The target is a high-potential iron-sulfur protein from Chitinibacteraceae. The site addressed by this nanobody (VHH) consists mostly of loops, with a short stretch of helix.

Target sequence: MPTRRTFLLQTLPAASLAMVLARVVRAEDPLLAESDPDAIKLSYVADASKVDKARHPSYAAGQRCDTCELYNPPANSATGACSLIKGKQVAGAGWCDQYVP

Starting binder: EVQLVESGGGLVQPGGSLRLSCAASGFTFSTYVMSWVRQAPGKGLEWVADIYLKGNLTYYVDSVKGRFTISRDNAKKSLYLQMNSLRAEDTAVYYCARESRDYDSDDYYDHRGQGTLVTVSS

The two are predicted to dock like this:
């Protein structure tokens, strides 16, 4: 069965005509800034201890990127990949409102 | 085996409403971003809406904002699309799609259902 992502290219501007893999080296992906639109939409913070519990009543101690099912590198890493964020790393000590234990 | 089964399509007059459902099985539904995508006759696929894991983050293509509502019930492993104020341009086959969790994948979706046809006609 063909992948559905090939269908999404029809919603992209003409820049897709020369599609080259944008990600060449995963280990060099930049760290996600809290000001990044991707971070803002997930309410991401790089330090879980700074989560605003009034805005996020579901937050509980121990919820961190490095304990989240969607965190991709080993738990001992200070930074790593998150499957909700393309092309950037997240802080292992961080948190977002889509946390999965 | 991952399965996504859409239902709830049909014929409706302009201004009418329909509610689409998608039954998911074979995976941990609550850990995936889910989407509705549609294909109008003779056209390519168009993204309609996304809903994130907990159901509290939703995003819509501009043409459906204020008319369509995506929702999910993680206990029932079900995805929904409430479509109100339907227009002729909403005529399409609607697909339930699962966003890939593979960080390295170039594909946004790794599975979709068979689709359900929505026809909006006078």
């Amino acid at each position: 069965m063909p992948t559905r992502r090939t269908f999404l290219l029809q919603t992209l501007p003409a820049a897709s005509l020369a599609m080259v893999l944008a990600r060449v080296v995963r280990a060099e992906d930049p760290l996600l800034a809290e000001s990044d639109p991707d971070a803002i939409k997930l309410s991401y913070v790089a330090d879980a201890s700074k989560v605003d519990k009034a805005r996020h009543p579901s937050y509980a101690a121990g919820q961190r990127c490095d304990t989240c099912e969607l965190y991709n590198p080993p738990a001992n890493s200070a930074t790593g990949a998150c499957s909700l964020i393309k092309g950037k790393q997240v802080a292992g000590a961080g948190w977002c409102d889509q946390y999965v234990p | 085996e991952v399965q996504l089964v859409e239902s709830g399509g049909g014929l409706v007059q302009p201004g009418g409403s329909l509610r689409l459902s998608c039954a998911a099985s074979g995976f941990t539904f609550s850990t995936y971003v889910m989407s509705w995508v549609r294909q109008a006759p003779g056209k390519g696929l168009e993204w309609v809406a996304d809903i994130y894991l907990k159901g509290n983050l939703t995003y819509y293509v501009d043409s459906v904002k204020g008319r369509f509502t995506i929702s999910r019930d993680n206990a029932k492993k079900s995805l929904y699309l409430q479509m109100n104020s339907l227009r002729a341009e909403d005529t399409a086959v609607y697909y339930c799609a699962r966003e890939s969790r593979d960080y390295d994948s170039d594909d946004y979706y790794d599975h979709r259902g068979q689709g359900t046809l929505v026809t909006v006609s006078s």

None of these binders has been made or assayed; structures and binding outcomes alike are computed. Numbering runs sequentially along each chain and follows no antibody scheme.

At the start, the binder's CDR2 meets target Lys41, Leu42, Gln98 and Tyr99, while CDR3 reaches target residues including Asp29, Glu69, Ser83 and Lys86. Each trial mutates the template, meaning the best design so far.

Trial 1. Should p.Lys54Tyr + p.Leu57Glu + p.Ser105Asp be adopted, the target is predicted to be held about as tightly. Like the lysine, binder Tyr54 rests against target Gln98 and hydrogen-bonds to the Tyr99 backbone. Binder Glu57 sits near the like-charged target Asp97, and the shifted binder loses its Asp104 salt bridge to target Arg26, with no evident net cost. The template stays.

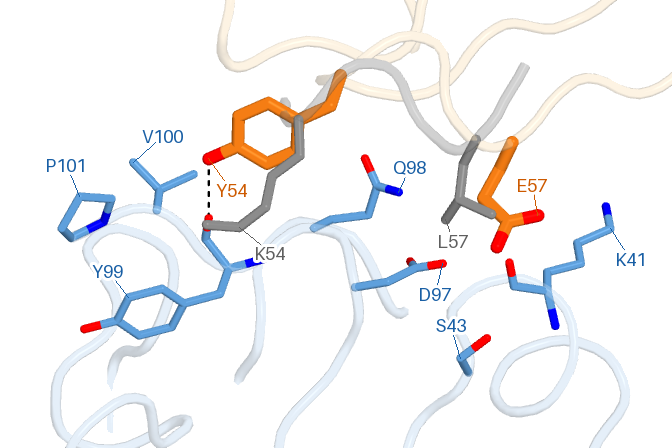
Mutations p.Lys54Tyr + p.Leu57Glu near target Asp97, Gln98 and Tyr99, with old side chains gray, new ones orange and target residues blue. In every panel, a dashed line is a polar contact in that particular model; the text follows the consensus of the predictions, so the two can differ.

Trial 2. Assuming the binder acquires p.Thr31Val + p.Leu53Arg + p.Asp107Ser, the complex is expected to be far less stable. In the template, the Leu53 backbone bonds to target Gln98, and binder Thr31 grazes target Leu70 and Val100. Arginine may suit these nonpolar surroundings poorly, but the variant cannot be placed reliably, so the cause is uncertain.

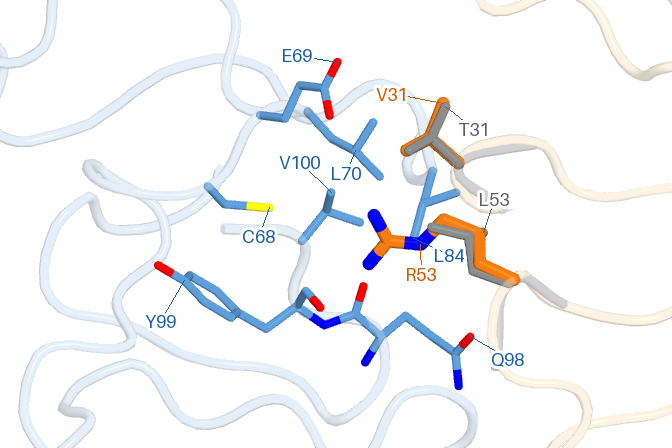
Mutations p.Leu53Arg + p.Thr31Val overlaid on the template's pose, near target Leu70, Leu84 and Gln98.

Trial 3. In the p.Asp104Trp + p.Tyr108Phe + p.Tyr109Phe variant, the modelled hold on the target is essentially unchanged. Binder position 104 trades its salt bridge with target Arg26 for a glancing contact with Arg4, and binder position 108 leaves target Arg5. Neither old contact appears essential. The template is kept.

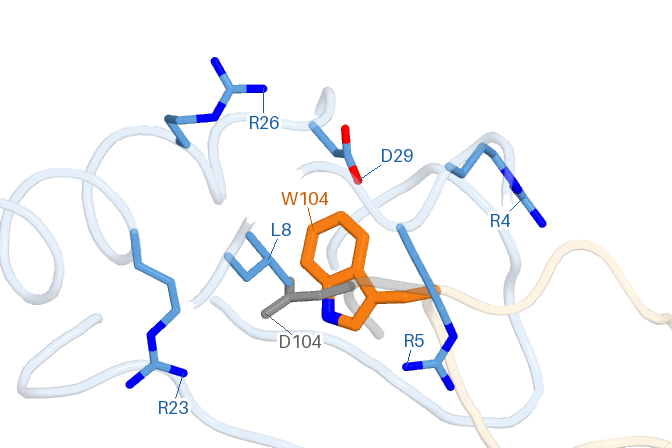
Mutation p.Asp104Trp with target Arg4, Arg23 and Arg26.

Trial 4. For the binder carrying p.Val33Ile + p.Arg101Thr + p.Asp106Gln, predicted association is on par with the template, which is retained. Binder Thr101 keeps the contact with target Ser83 but gives up Leu70 and the salt bridge to Glu69. The binder's larger Ile33 settles against target Leu84, possibly compensating.

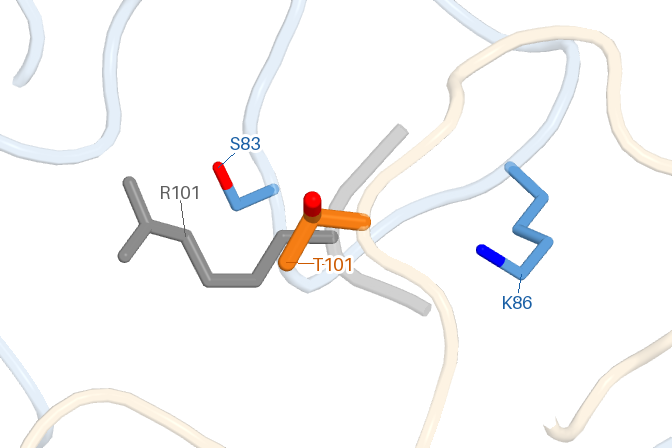
Mutation p.Arg101Thr near target Ser83 and Lys86, with the old binder overlaid on the new pose.

Trial 5. Predicted consequence of p.Asp104Trp + p.Ser105Tyr: preserved binding. The salt bridge to target Arg26 goes again, and the tryptophan now lies against target Arg23 and Val24. Binder Tyr105 finds no lasting partner. The added aromatic surface brings no net gain and is not carried forward.

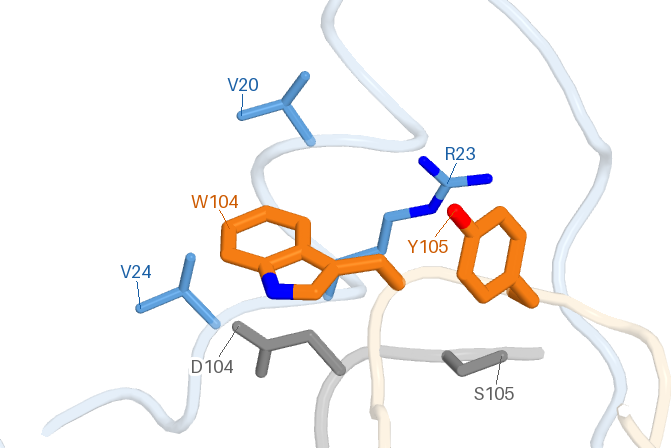
Mutations p.Asp104Trp + p.Ser105Tyr near target Arg23 and Val24, with the old binder overlaid.

Trial 6. Should p.Tyr103Ser + p.Ser105Ala + p.Asp107Leu be adopted, the target is expected to be held about equally tightly. Binder position 103 loses its hydrogen bond to target Asp29 and its packing against Ala81, and the binder's Asp102 backbone releases target Lys86. The contacts do not explain why these losses are tolerated. The template stands.

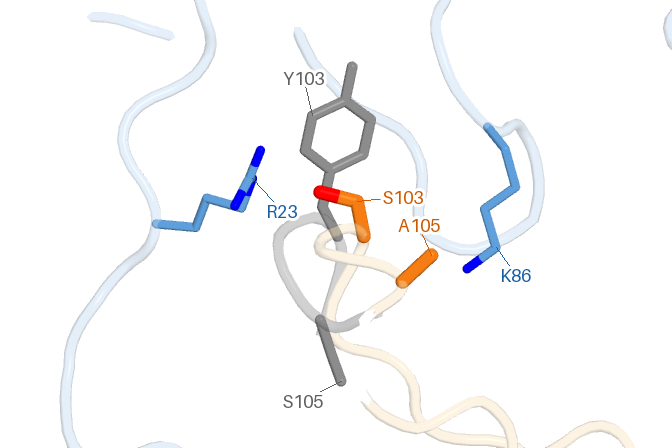
Mutations p.Tyr103Ser + p.Ser105Ala near target Arg23 and Lys86, with the old binder overlaid.

Trial 7. Assuming the binder acquires p.Leu57Glu + p.Ser100Asp + p.Tyr108Asn, the complex is predicted to be less stable. In the template, these positions lie by target Asp97, Lys86 and Arg5, respectively. The variant has no dependable placement, and since binder Glu57 is tolerated in trial 1, charge repulsion there is not a sufficient explanation.

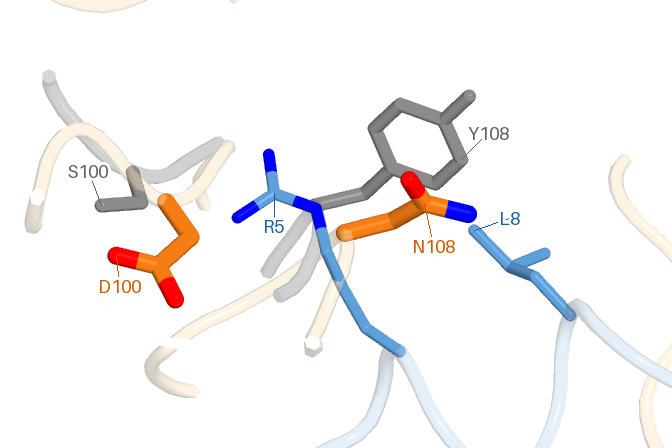
Mutations p.Tyr108Asn + p.Ser100Asp overlaid on the template's pose, with target Arg5 and Leu8.

Trial 8. In the p.Lys54His + p.Asp107Glu variant, the computed hold on the target is stronger. Binder His54 keeps the packing against target Gln98 and the bond to the Tyr99 backbone, while binder Glu107 skims target Gln10 and Thr11. A shift brings binder Leu53 onto target Val100 and binder Trp47 onto target Arg5. That packing may help, though neither mutation can be credited alone. This becomes the template.

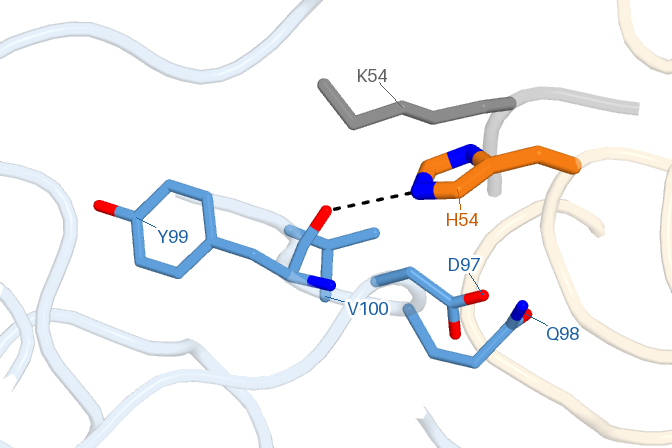
Mutation p.Lys54His with target Gln98, Tyr99 and Val100.

Trial 9. For the binder carrying p.Arg101Phe + p.Tyr103Trp, association is predicted to be disfavored relative to the template. Binder position 101 loses its salt bridge to target Glu69, and position 103 its hydrogen bond to target Asp29, although the tryptophan spreads over target Arg23 to Val25, Ile85 and Lys86. Smaller replacements are tolerated in trials 4 and 6, so bulk may be the problem.

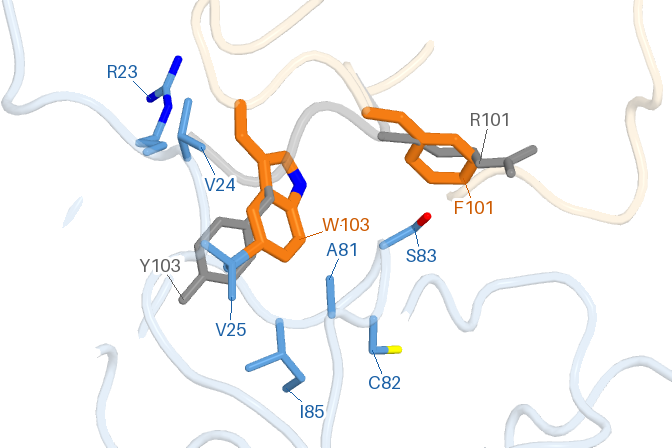
Mutations p.Tyr103Trp + p.Arg101Phe near target Val24, Ser83 and Ile85, with the old binder overlaid.

Trial 10. Expected consequence of p.Thr31Tyr + p.Glu99Tyr: binding much as before. Where threonine only grazes the target, binder Tyr31 lies against target Glu69 and Val100 and bonds to the Pro101 backbone. Binder position 99 loses a salt bridge to target Arg4, perhaps offsetting that gain. The template is unchanged.

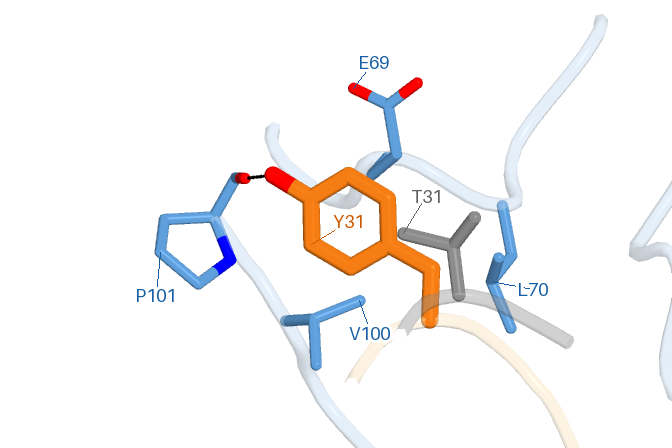
Mutation p.Thr31Tyr with target Glu69, Val100 and Pro101.

Trial 11. Should p.Ser100Asn + p.Arg101Gln + p.Tyr108Pro be adopted, the target is predicted to be held more tightly. Binder Asn100 gains a backbone hydrogen bond to target Lys86. Binder Gln101 keeps target Ser83 but not Glu69 or Leu70, and the proline abandons target Phe7. As the binder shifts, its Thr31 meets target Leu70, and its Leu53 moves from target Val100 to Leu70 and Leu84. The new bond and nonpolar packing plausibly outweigh the losses. All three mutations enter the template.

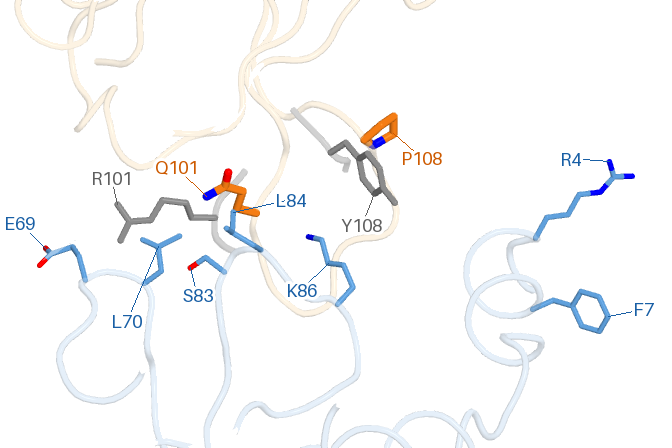
Mutations p.Arg101Gln + p.Tyr108Pro with target Phe7, Glu69, Ser83 and Lys86.

Trial 12. Assuming the binder acquires p.Tyr52Val + p.Asp102Gly, the modelled complex is much less stable. Binder Val52 touches target Leu84 and Gln98 but lacks the tyrosine's hydrogen bond to Lys41 and its packing against Lys41 and Leu42. Binder Gly102 loses the backbone bond to target Lys86, and the nanobody docks differently, perhaps because two anchors go together.

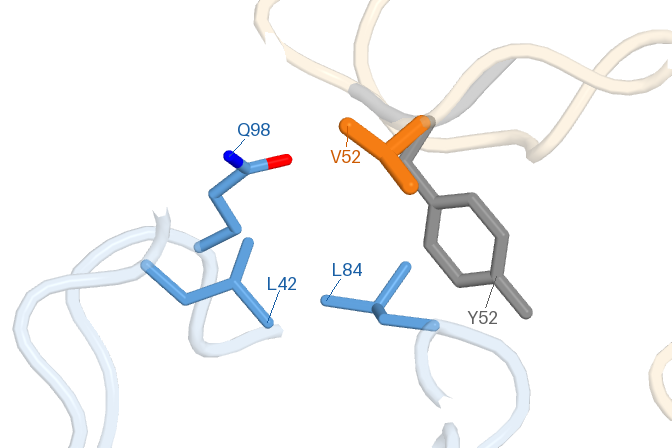
Mutation p.Tyr52Val near target Leu42, Leu84 and Gln98, with the old binder overlaid.

Trial 13. In the p.His54Leu + p.Ser105Glu variant, the predicted hold is far weaker. Binder Leu54 still contacts target Gln98, but its nonpolar side chain cannot bond to the Tyr99 backbone. Binder Glu105 has no steady partner, and binder Asp102 and Tyr103 lose their links to target Lys86 and Ala81. Either loop could be responsible.

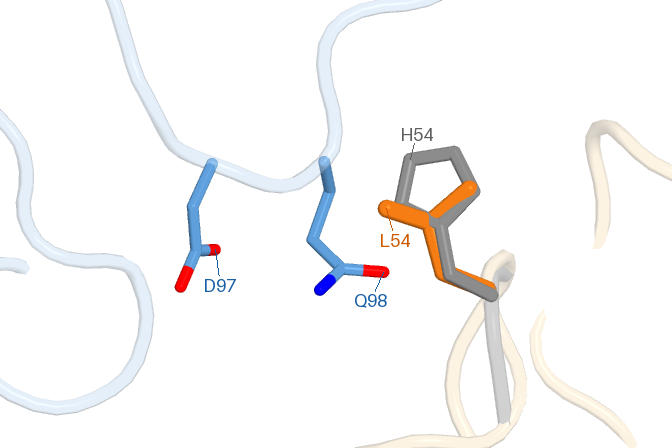
Mutation p.His54Leu near target Asp97 and Gln98, with the old binder overlaid.

Trial 14. For the binder carrying p.Thr58Ile + p.Glu99Asn, computed association is favored over the template. Neither position contacts the target consistently before or after, and binder Leu53 loses its packing against target Leu70. The contacts leave the gain unexplained; an effect on loop shape is one possibility. Both mutations are carried forward.

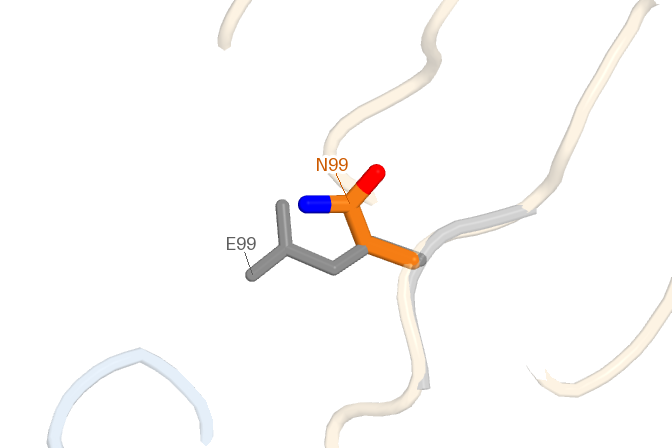
Mutation p.Glu99Asn, with no target residue close enough to draw.

Trial 15. Modelled consequence of p.Val33Thr + p.Tyr59Glu + p.Asp104Glu: preserved binding. Binder position 59 exchanges packing against target Lys41 for a salt bridge with it, suggesting that either chemistry suits this lysine. The other two positions remain marginal, and binder Thr31 slips off target Leu70. The template stays.

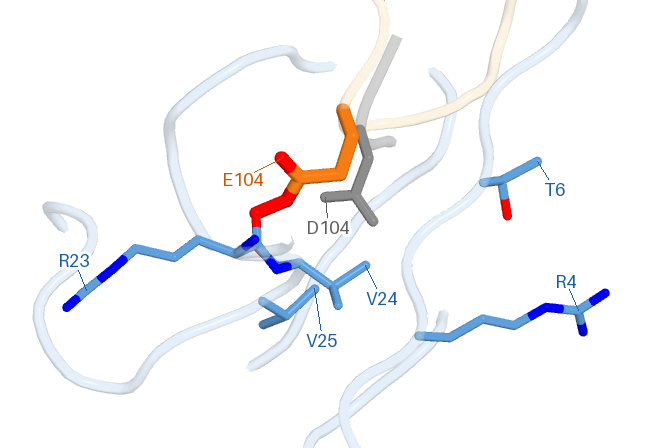
Mutation p.Asp104Glu with target Arg4, Arg23 and Val24, with the old binder overlaid.

Trial 16. Should p.Tyr52Phe + p.His54Lys be adopted, the target is expected to be held more weakly. Binder Phe52 keeps the ring's packing but has no hydroxyl to bond with target Lys41. Binder Lys54 bonds to the backbone of target Asp97 instead of Tyr99. Either lost bond may account for the decline.

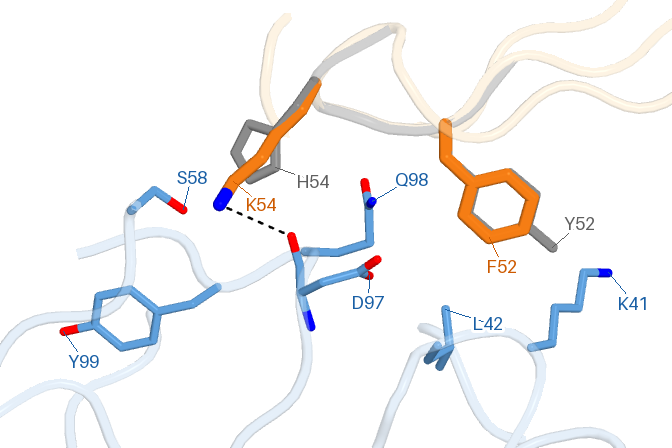
Mutations p.His54Lys + p.Tyr52Phe near target Lys41, Asp97 and Gln98, with the old binder overlaid.

Trial 17. Assuming the binder acquires p.His54Met + p.Asn56Tyr, the complex is predicted to be far less stable. Binder Met54 only brushes target Gln98 and loses the Tyr99 bond. Binder Tyr56 bonds to the target's Asp97 backbone in place of Gln98. Together they appear to dismantle the polar grip on this loop.

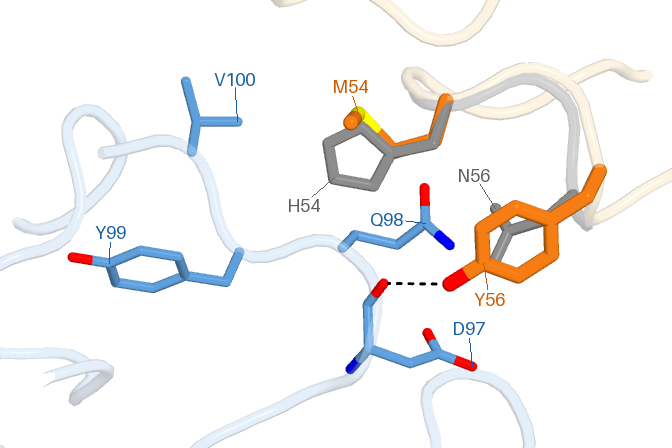
Mutations p.His54Met + p.Asn56Tyr with target Asp97, Gln98 and Tyr99.

Trial 18. In the p.Leu57Tyr + p.Asn100Thr variant, the computed hold is much weaker. Binder Tyr57 turns light contacts into packing against target Lys41, Leu42 and Asp97, and bonds to Ser43 and Asp97. However, binder Tyr52 loses its bond to target Lys41, and binder Thr100 lacks the backbone bond to target Lys86. The new contacts seem to be worth less than those lost.

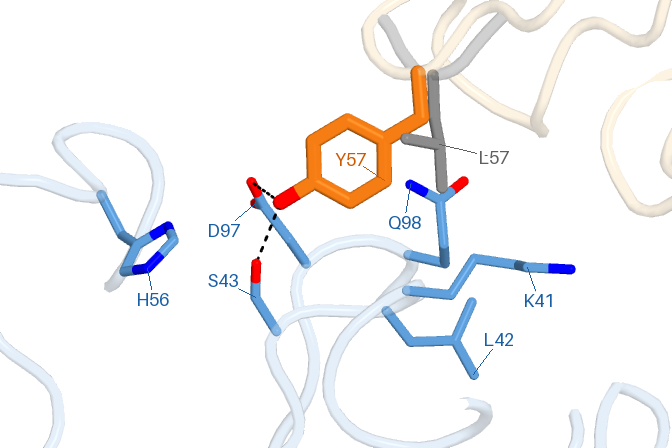
Mutation p.Leu57Tyr with target Lys41, Leu42, Ser43 and Asp97.

The best design is the template from trial 14, carrying p.Lys54His + p.Thr58Ile + p.Glu99Asn + p.Ser100Asn + p.Arg101Gln + p.Asp107Glu + p.Tyr108Pro. It is predicted to bind far better than the start, with moderate confidence in the modelled interface.

Final binder: EVQLVESGGGLVQPGGSLRLSCAASGFTFSTYVMSWVRQAPGKGLEWVADIYLHGNLIYYVDSVKGRFTISRDNAKKSLYLQMNSLRAEDTAVYYCARNNQDYDSDEPYDHRGQGTLVTVSS

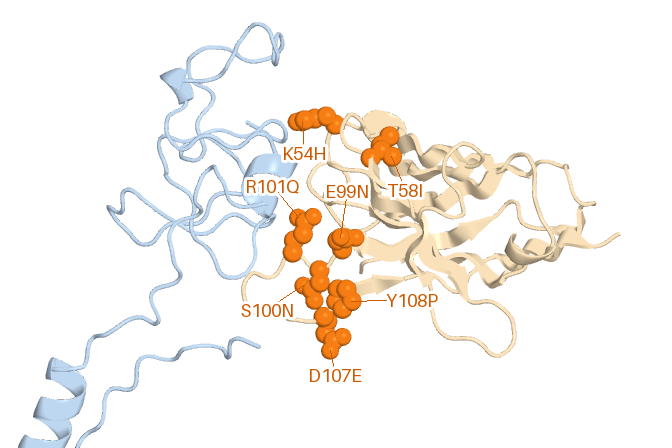
The final complex, with the target pale blue, the binder pale orange and side chains that differ from the start as orange spheres.

The predictions favor a CDR2 that combines packing with specific hydrogen bonds. On the binder, that means tyrosine at 52 for target Lys41 and Leu42, leucine at 53 for target Leu84 and Val100, histidine at 54 for target Gln98 and the Tyr99 backbone, and asparagine at 56 for target Gln98. In CDR3, they favor a shape that presents the backbones of Asn100, Asp102 and Ser105 to target Lys86, with binder Gln101 against target Ser83. Binder Tyr103 adds contacts with target Asp29 and Lys88, though serine is tolerated there in the starting design. Salt bridges to target Arg26 and Glu69 appear dispensable.

Because every trial combines mutations, these preferences are inferences. The predictions argue against nonpolar side chains at binder position 54, paired bulky aromatics at 101 and 103 and, less certainly, arginine at 53. They also disfavor added contacts that come at the expense of the hydrogen bonds to target Lys41 and Lys86.